# Mutating an antibody Fv against leucyl/phenylalanyl-tRNA--protein transferase

The target was leucyl/phenylalanyl-tRNA--protein transferase (aat) from Deinococcus radiodurans.

Target sequence: MLAHMPAARTFLQHPDPLTREIAEGYAGGSFLMDNGDGLRWYGVPGRALVPLTEDAGLHVARRMRRELKHFRPSVDLAFDEVIAGCRGHLPGSPERDGEWISDELVEIYQHLHTTGLAHSFEVWQGDELAGGVLGLALGGAFIAESKFHRLTNGSKAALIHLAEHLDRQGFALLDAQIQNPHLATLGVYEVTDKEYRRLLRRALALDVEL

Starting Fv, numbered sequentially along each chain: VH: QVQLQESGPGLVKPSQTLSLTCSFSGFSLSTEGVGVGWIRQPSGKGLEWLAYIYWDDDKSYNPSLKSRLTISKDTSKNQVSLKITSVTAADTAVYFCARDLYYDFRGWYEFDYWGQGTLVTVSS VL: DIQMTQSTSSLSASVGDRVTITCRASQGISNYLSWYQQKPGKAVKLLIYAASTLQSGVPSRFSGSGSGTDYTLTISSLQQEDFATYFCQQYYSYPWTFGQGTKLEIK

Folding the sequences together gives this model.
């Protein structure tokens, strides 16, 4: 029987050196940011994880469940617009204080998109891009790098639709990196860095696609 | 111009319920990513967060005080209310409301606008 | 919980002085730190977020620096209106916690 090559090994052994380097950093539990002093690898002692289903702890209020019907999800239809939205550069998006997605990091995300590691998840109302999530898909782990909205509830809808999509696709892990009080109301929870790396290794062994 | 203002009773007797109102202008609590929270400062002590309420009516409470706290909003009046039950002298503090924004996973979001605070004294 | 410590509770200085206020976290917080200015009877003002980024409308004499567990707020040339209490807050890990404050007084 021929051995499967899990999607994570595809990137960890990718012929492109940059794709391989970035995949290795994320597979080790780190993530990239540029906080004004150059591109750096970061880690956190408590990693924020999004439950993929309501049974697993994702909290979707009744009103939000009604509103989700008005948001149509898609994958990779508006990658550059999602990056621009996440930077606060898209018309109609809220202004953002501080910008950790530098021009250099934009170029990296664009490159990783061409090699299949970086993705955008969009939600639409009619022809309007209402919001989205920028992230990396590495085996059965999705690392949600940034999100934005243009229309009310667009980013919340994008995150919930993403979680449901990942569940349908057999992903094990939706990683939001850093906890905050609003994420906590959605059922987002923290695990220790040690537990995160354990869960990540298991997710990386899965052979799933976004 | 974003502005927030607290109002409260000034003086409350022990065991009663403290009710506070935050009135704000220059933003709406119906806008995604927006939240309003309550922070207090006992005399000569540091700041202690109490509760947040977000645009989607989700709420977050300080775990050590959760059983005594209720936060609510009236979006049409641009108001957020906080109730603290069974007050004691330890609840004597200046109470602030402040705006909080939650756009992103790795945001720089923090309390960007605060009210002036309202003193509440709990005395027998 | 992450504890935020401002080791100096009170600091005396004169107009024109360079002032540095320190804040230490009980663990690394990756620059997820804010500085606030508090004056009696006035709204608290956000000065610095992301450890070093100046909030809109804040005078350039204010600056923030640091990394890991150790952070500083610097006022390069103290003005009369800068006498206030300054406190830090981490927003790296829930629950968010505050330093106890440093009161800056006229010498």

None of these antibodies was made or assayed; all structures and binding effects are predictions.

## CDR-L3 and target Glu190

Mutating light-chain serine 93 to asparagine left predicted binding about the same, so the starting design remained the current lead. Serine had grazed target Glu190, and asparagine only brushed that residue, Pro45 and Gly46.

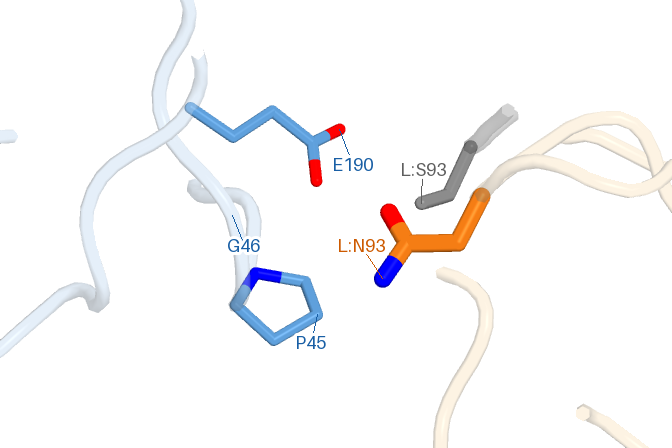
Light-chain serine 93 (gray) to asparagine (orange), with target Pro45, Gly46 and Glu190 in blue. Only one of the repeated predictions is pictured each time, with dashes for its possible hydrogen bonds; the text goes by what most predictions agree on, which may be fewer bonds.

The next variant paired heavy-chain leucine 101 to threonine with light-chain serine 93 to arginine, and the modelled interaction probably got weaker. Position 101 made no steady target contact either way. Arg93 formed a salt bridge with target Glu190, but heavy-chain Tyr102 and Tyr103 shifted their contacts, possibly offsetting it.

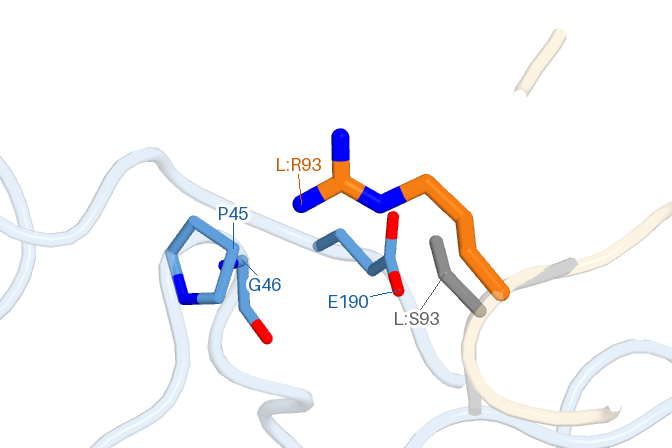
Light-chain serine 93 to arginine, beside target Pro45, Gly46 and Glu190.

## CDR-H3 and the light-chain loops

Changing heavy-chain tyrosine 102 to glutamate and tyrosine 103 to serine made little difference to predicted binding. Glu102 gave up packing against target Asn180 and Pro181 for a salt bridge to Lys147. Ser103 lost the ring's contacts with target Pro94 and His149 but kept the backbone hydrogen bond to Lys147.

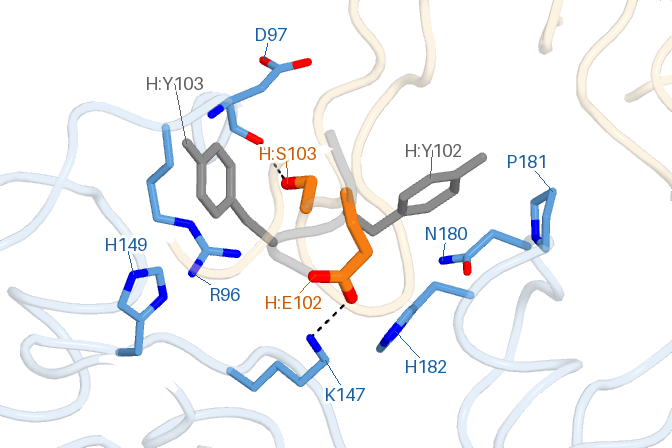
Heavy-chain tyrosine 102 to glutamate and tyrosine 103 to serine, near target Lys147, His149, Asn180 and His182.

Heavy-chain tyrosine 102 to glutamate, now with light-chain threonine 53 to lysine, was predicted to boost binding greatly. This variant became the current lead. Glu102 hydrogen-bonded to target Asn180, where tyrosine had only packed, and stayed against His182. Unlike threonine, Lys53 just reached target Asn35, Gly98 and Glu99, and its charge may have suited that acidic stretch. Neither mutation was tried alone.

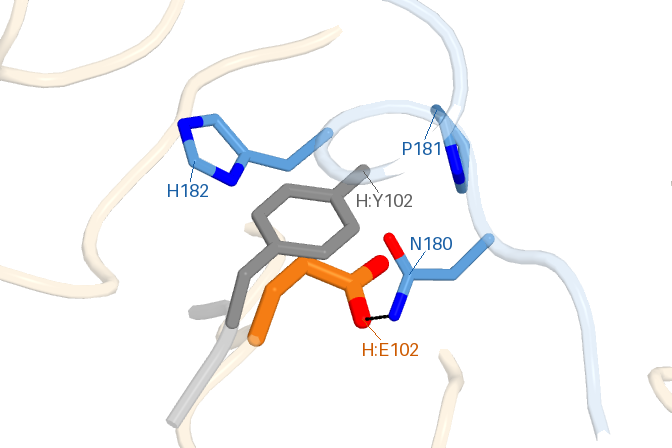
Heavy-chain tyrosine 102 to glutamate, with target Asn180, Pro181 and His182.

Combining heavy-chain tyrosine 109 to arginine with light-chain lysine 53 to threonine and serine 93 to lysine was predicted to destabilize the complex. Arg109 exchanged a faint contact with target Asn180 for a salt bridge to Asp97, and Lys93 settled against target Glu190. Thr53, however, lost touch with the target, and heavy-chain Tyr103 lost its backbone hydrogen bond to target Lys147.

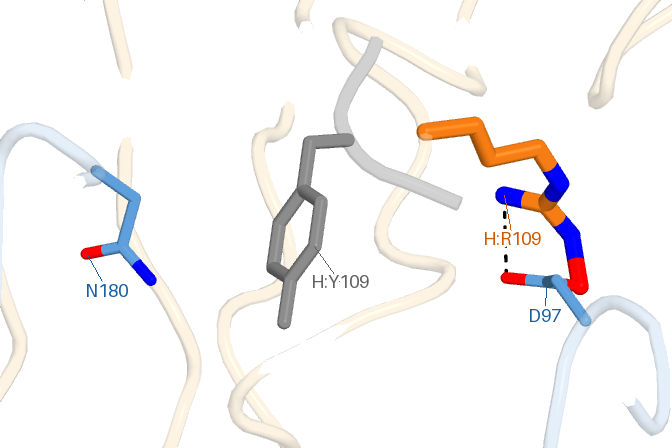
Heavy-chain tyrosine 109 to arginine, with target Asp97 and Asn180.

With light-chain alanine 50 to lysine and serine 93 to lysine, the modelled interaction got weaker. Lys50 hydrogen-bonded to target Asn35, where alanine had no steady contact, and Lys93 paired with target Glu190. Meanwhile heavy-chain Tyr103 and Asp104 lost their hydrogen bonds to target Lys147, perhaps a greater cost.

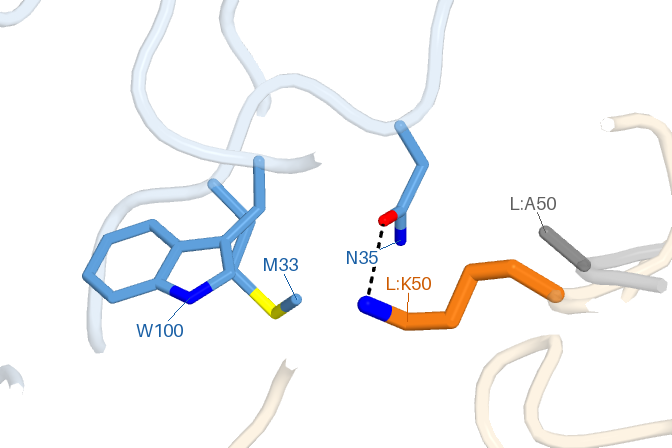
Light-chain alanine 50 to lysine, near target Met33, Asn35 and Trp100.

Heavy-chain glutamate 110 to lysine plus light-chain lysine 53 to threonine probably diminished predicted binding. Position 110, previously without a steady partner, gained a salt bridge to target Asp97, while position 53 withdrew from the target. Both variants restoring Thr53 had thus slipped, hinting that the lysine was useful.

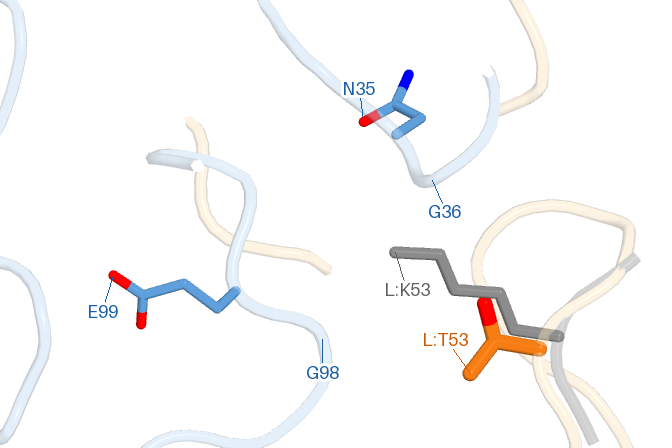
Light-chain lysine 53 to threonine, near target Asn35, Gly98 and Glu99.

On its own, light-chain serine 93 to lysine was predicted to diminish binding. Serine had skimmed target Pro45 and Glu190; lysine skimmed only Glu190, without a salt bridge. Light-chain Gln27 also came away from target Pro45. Polar contacts appeared elsewhere, though, so the contacts did not fully explain the decline.

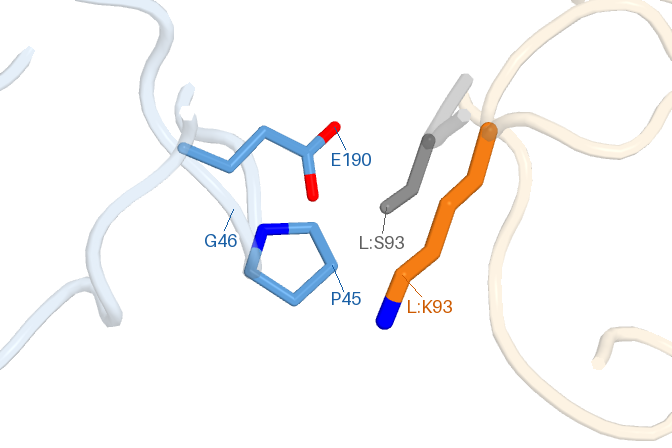
Light-chain serine 93 to lysine, with target Pro45, Gly46 and Glu190.

Another variant joined heavy-chain glutamate 110 to tyrosine with light-chain alanine 50 to lysine and serine 93 to lysine. The modelled interaction held steady, and the current lead stayed. The lysines again engaged target Asn35 and Glu190, while Tyr110 merely grazed target Asp97. Since the lysine pair had fared worse without Tyr110, removing a negative charge near that aspartate may have compensated.

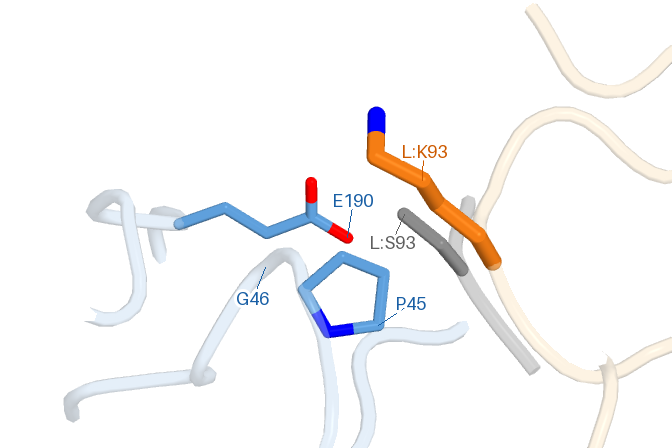
Light-chain serine 93 to lysine, shown against target Pro45, Gly46 and Glu190.

## CDR-H2 and the other binding loops

Heavy-chain aspartate 58 to glutamate and tyrosine 109 to proline came together with light-chain serine 30 to threonine, alanine 50 to lysine and serine 93 to lysine. The set was predicted to stabilize the complex greatly, and all five entered the current lead.

Glu58, one methylene longer, kept the salt bridge to target Lys156 and hydrogen-bonded to His59 instead of Thr185. Thr30 lay against target Tyr42 as serine had, and the lysines bonded to target Asn35 and Glu190. Pro109 had no steady target contact but may have stiffened CDR-H3. No single mutation could be credited.

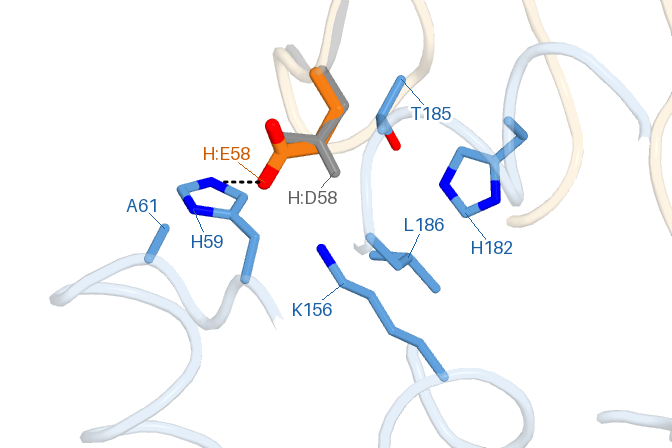
Heavy-chain aspartate 58 to glutamate, among target His59, Lys156 and Thr185.

Mutating heavy-chain tryptophan 108 to threonine left the modelled interaction much as it was, and the mutation was not kept. Packing against target Asp97, Gly98 and Glu99 vanished, but heavy-chain Tyr103 picked up contacts with target Arg96 and Asp97, possibly making up the difference.

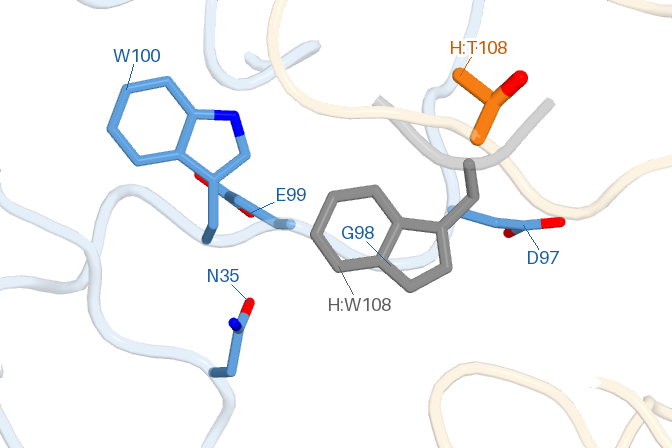
Heavy-chain tryptophan 108 to threonine, beside target Asp97, Gly98 and Glu99.

Heavy-chain glutamate 58 to aspartate and glycine 107 to tyrosine, with light-chain threonine 30 to serine, were predicted to diminish binding sharply. Asp58 traded the hydrogen bond with target His59 for the earlier one with Thr185, and Ser30 left target Tyr42. Tyr107 found no steady partner, and replacing glycine may have strained the loop.

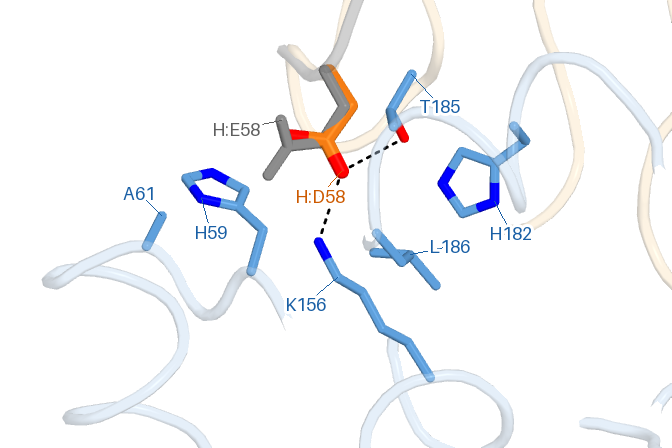
Heavy-chain glutamate 58 to aspartate, among target His59, Lys156 and Thr185.

When heavy-chain glutamate 58 to aspartate and light-chain threonine 30 to serine instead accompanied heavy-chain serine 60 to arginine, the modelled interaction got much weaker. Arg60 packed against target Pro181, Ala184 and Thr185, a patch serine had hardly reached, and Ser30 stayed on target Tyr42. The bond to target His59 was again missing, suggesting that Glu58 mattered, although it was never isolated.

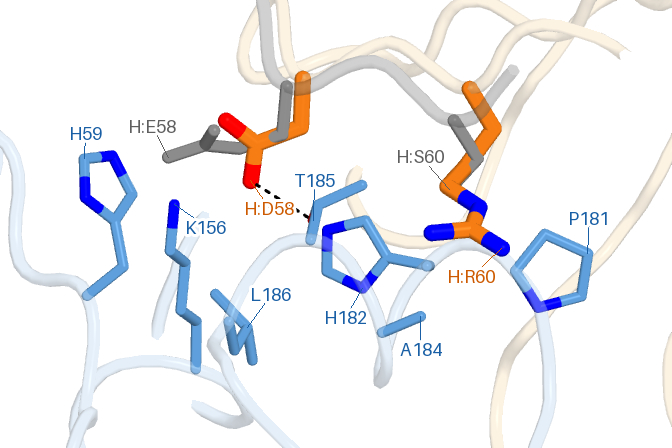
Heavy-chain glutamate 58 to aspartate and serine 60 to arginine, with target His59, Lys156, Pro181 and Thr185.

## CDR-L3 and target Pro181

Heavy-chain glutamate 110 to aspartate with light-chain tyrosine 94 to tryptophan was predicted to boost binding, and both were kept. Position 110 still lacked steady target contact, and Trp94 covered target Gln179 and Pro181 as tyrosine had. The broader ring may have fitted the proline better, but the contacts did not settle the cause.

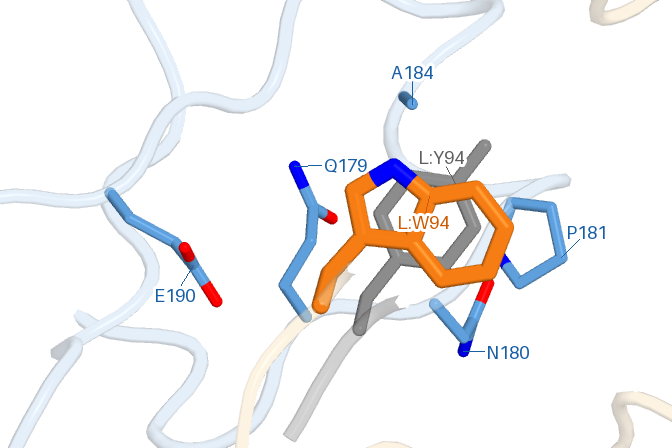
Light-chain tyrosine 94 to tryptophan, near target Gln179, Asn180 and Pro181.

## The whole interface

That variant was the best overall, with a confidently modelled interface and predicted binding far stronger than at the start.

Final Fv: VH: QVQLQESGPGLVKPSQTLSLTCSFSGFSLSTEGVGVGWIRQPSGKGLEWLAYIYWDDEKSYNPSLKSRLTISKDTSKNQVSLKITSVTAADTAVYFCARDLEYDFRGWPDFDYWGQGTLVTVSS VL: DIQMTQSTSSLSASVGDRVTITCRASQGITNYLSWYQQKPGKAVKLLIYKASKLQSGVPSRFSGSGSGTDYTLTISSLQQEDFATYFCQQYYKWPWTFGQGTKLEIK

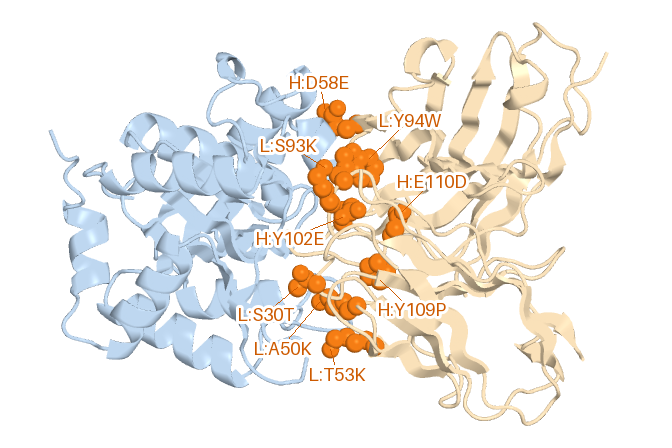
The final complex, with the target pale blue, the Fv pale orange and side chains that differ from the start as orange spheres.

The predictions favored designs built around CDR-H3 residues that were never varied. Heavy-chain Asp104 paired with target Arg96, the Phe105 ring nestled against target Ala144, Leu159, Ala176 and Leu183, and Arg106 paired with target Glu145. Around them, heavy-chain Glu32 hydrogen-bonded to the target backbone from Asn153 to Lys156, and heavy-chain Asp56 answered that lysine's charge.

Among the mutations, each adopted in combination, the predictions favored heavy-chain glutamates at 58, long enough to reach target His59 and Lys156, and at 102, beside target Asn180, along with proline at 109. On the light chain they favored a large aromatic at 94 over target Pro181, threonine at 30 against target Tyr42, and lysine at 53 near the acidic loop.

They argued against shortening heavy-chain Glu58 together with reverting light-chain Thr30, and against adding positive charges merely to pair with target Asp97 or Glu190. Light-chain Lys50 and Lys93 belonged to an improved design only when other mutations came with them.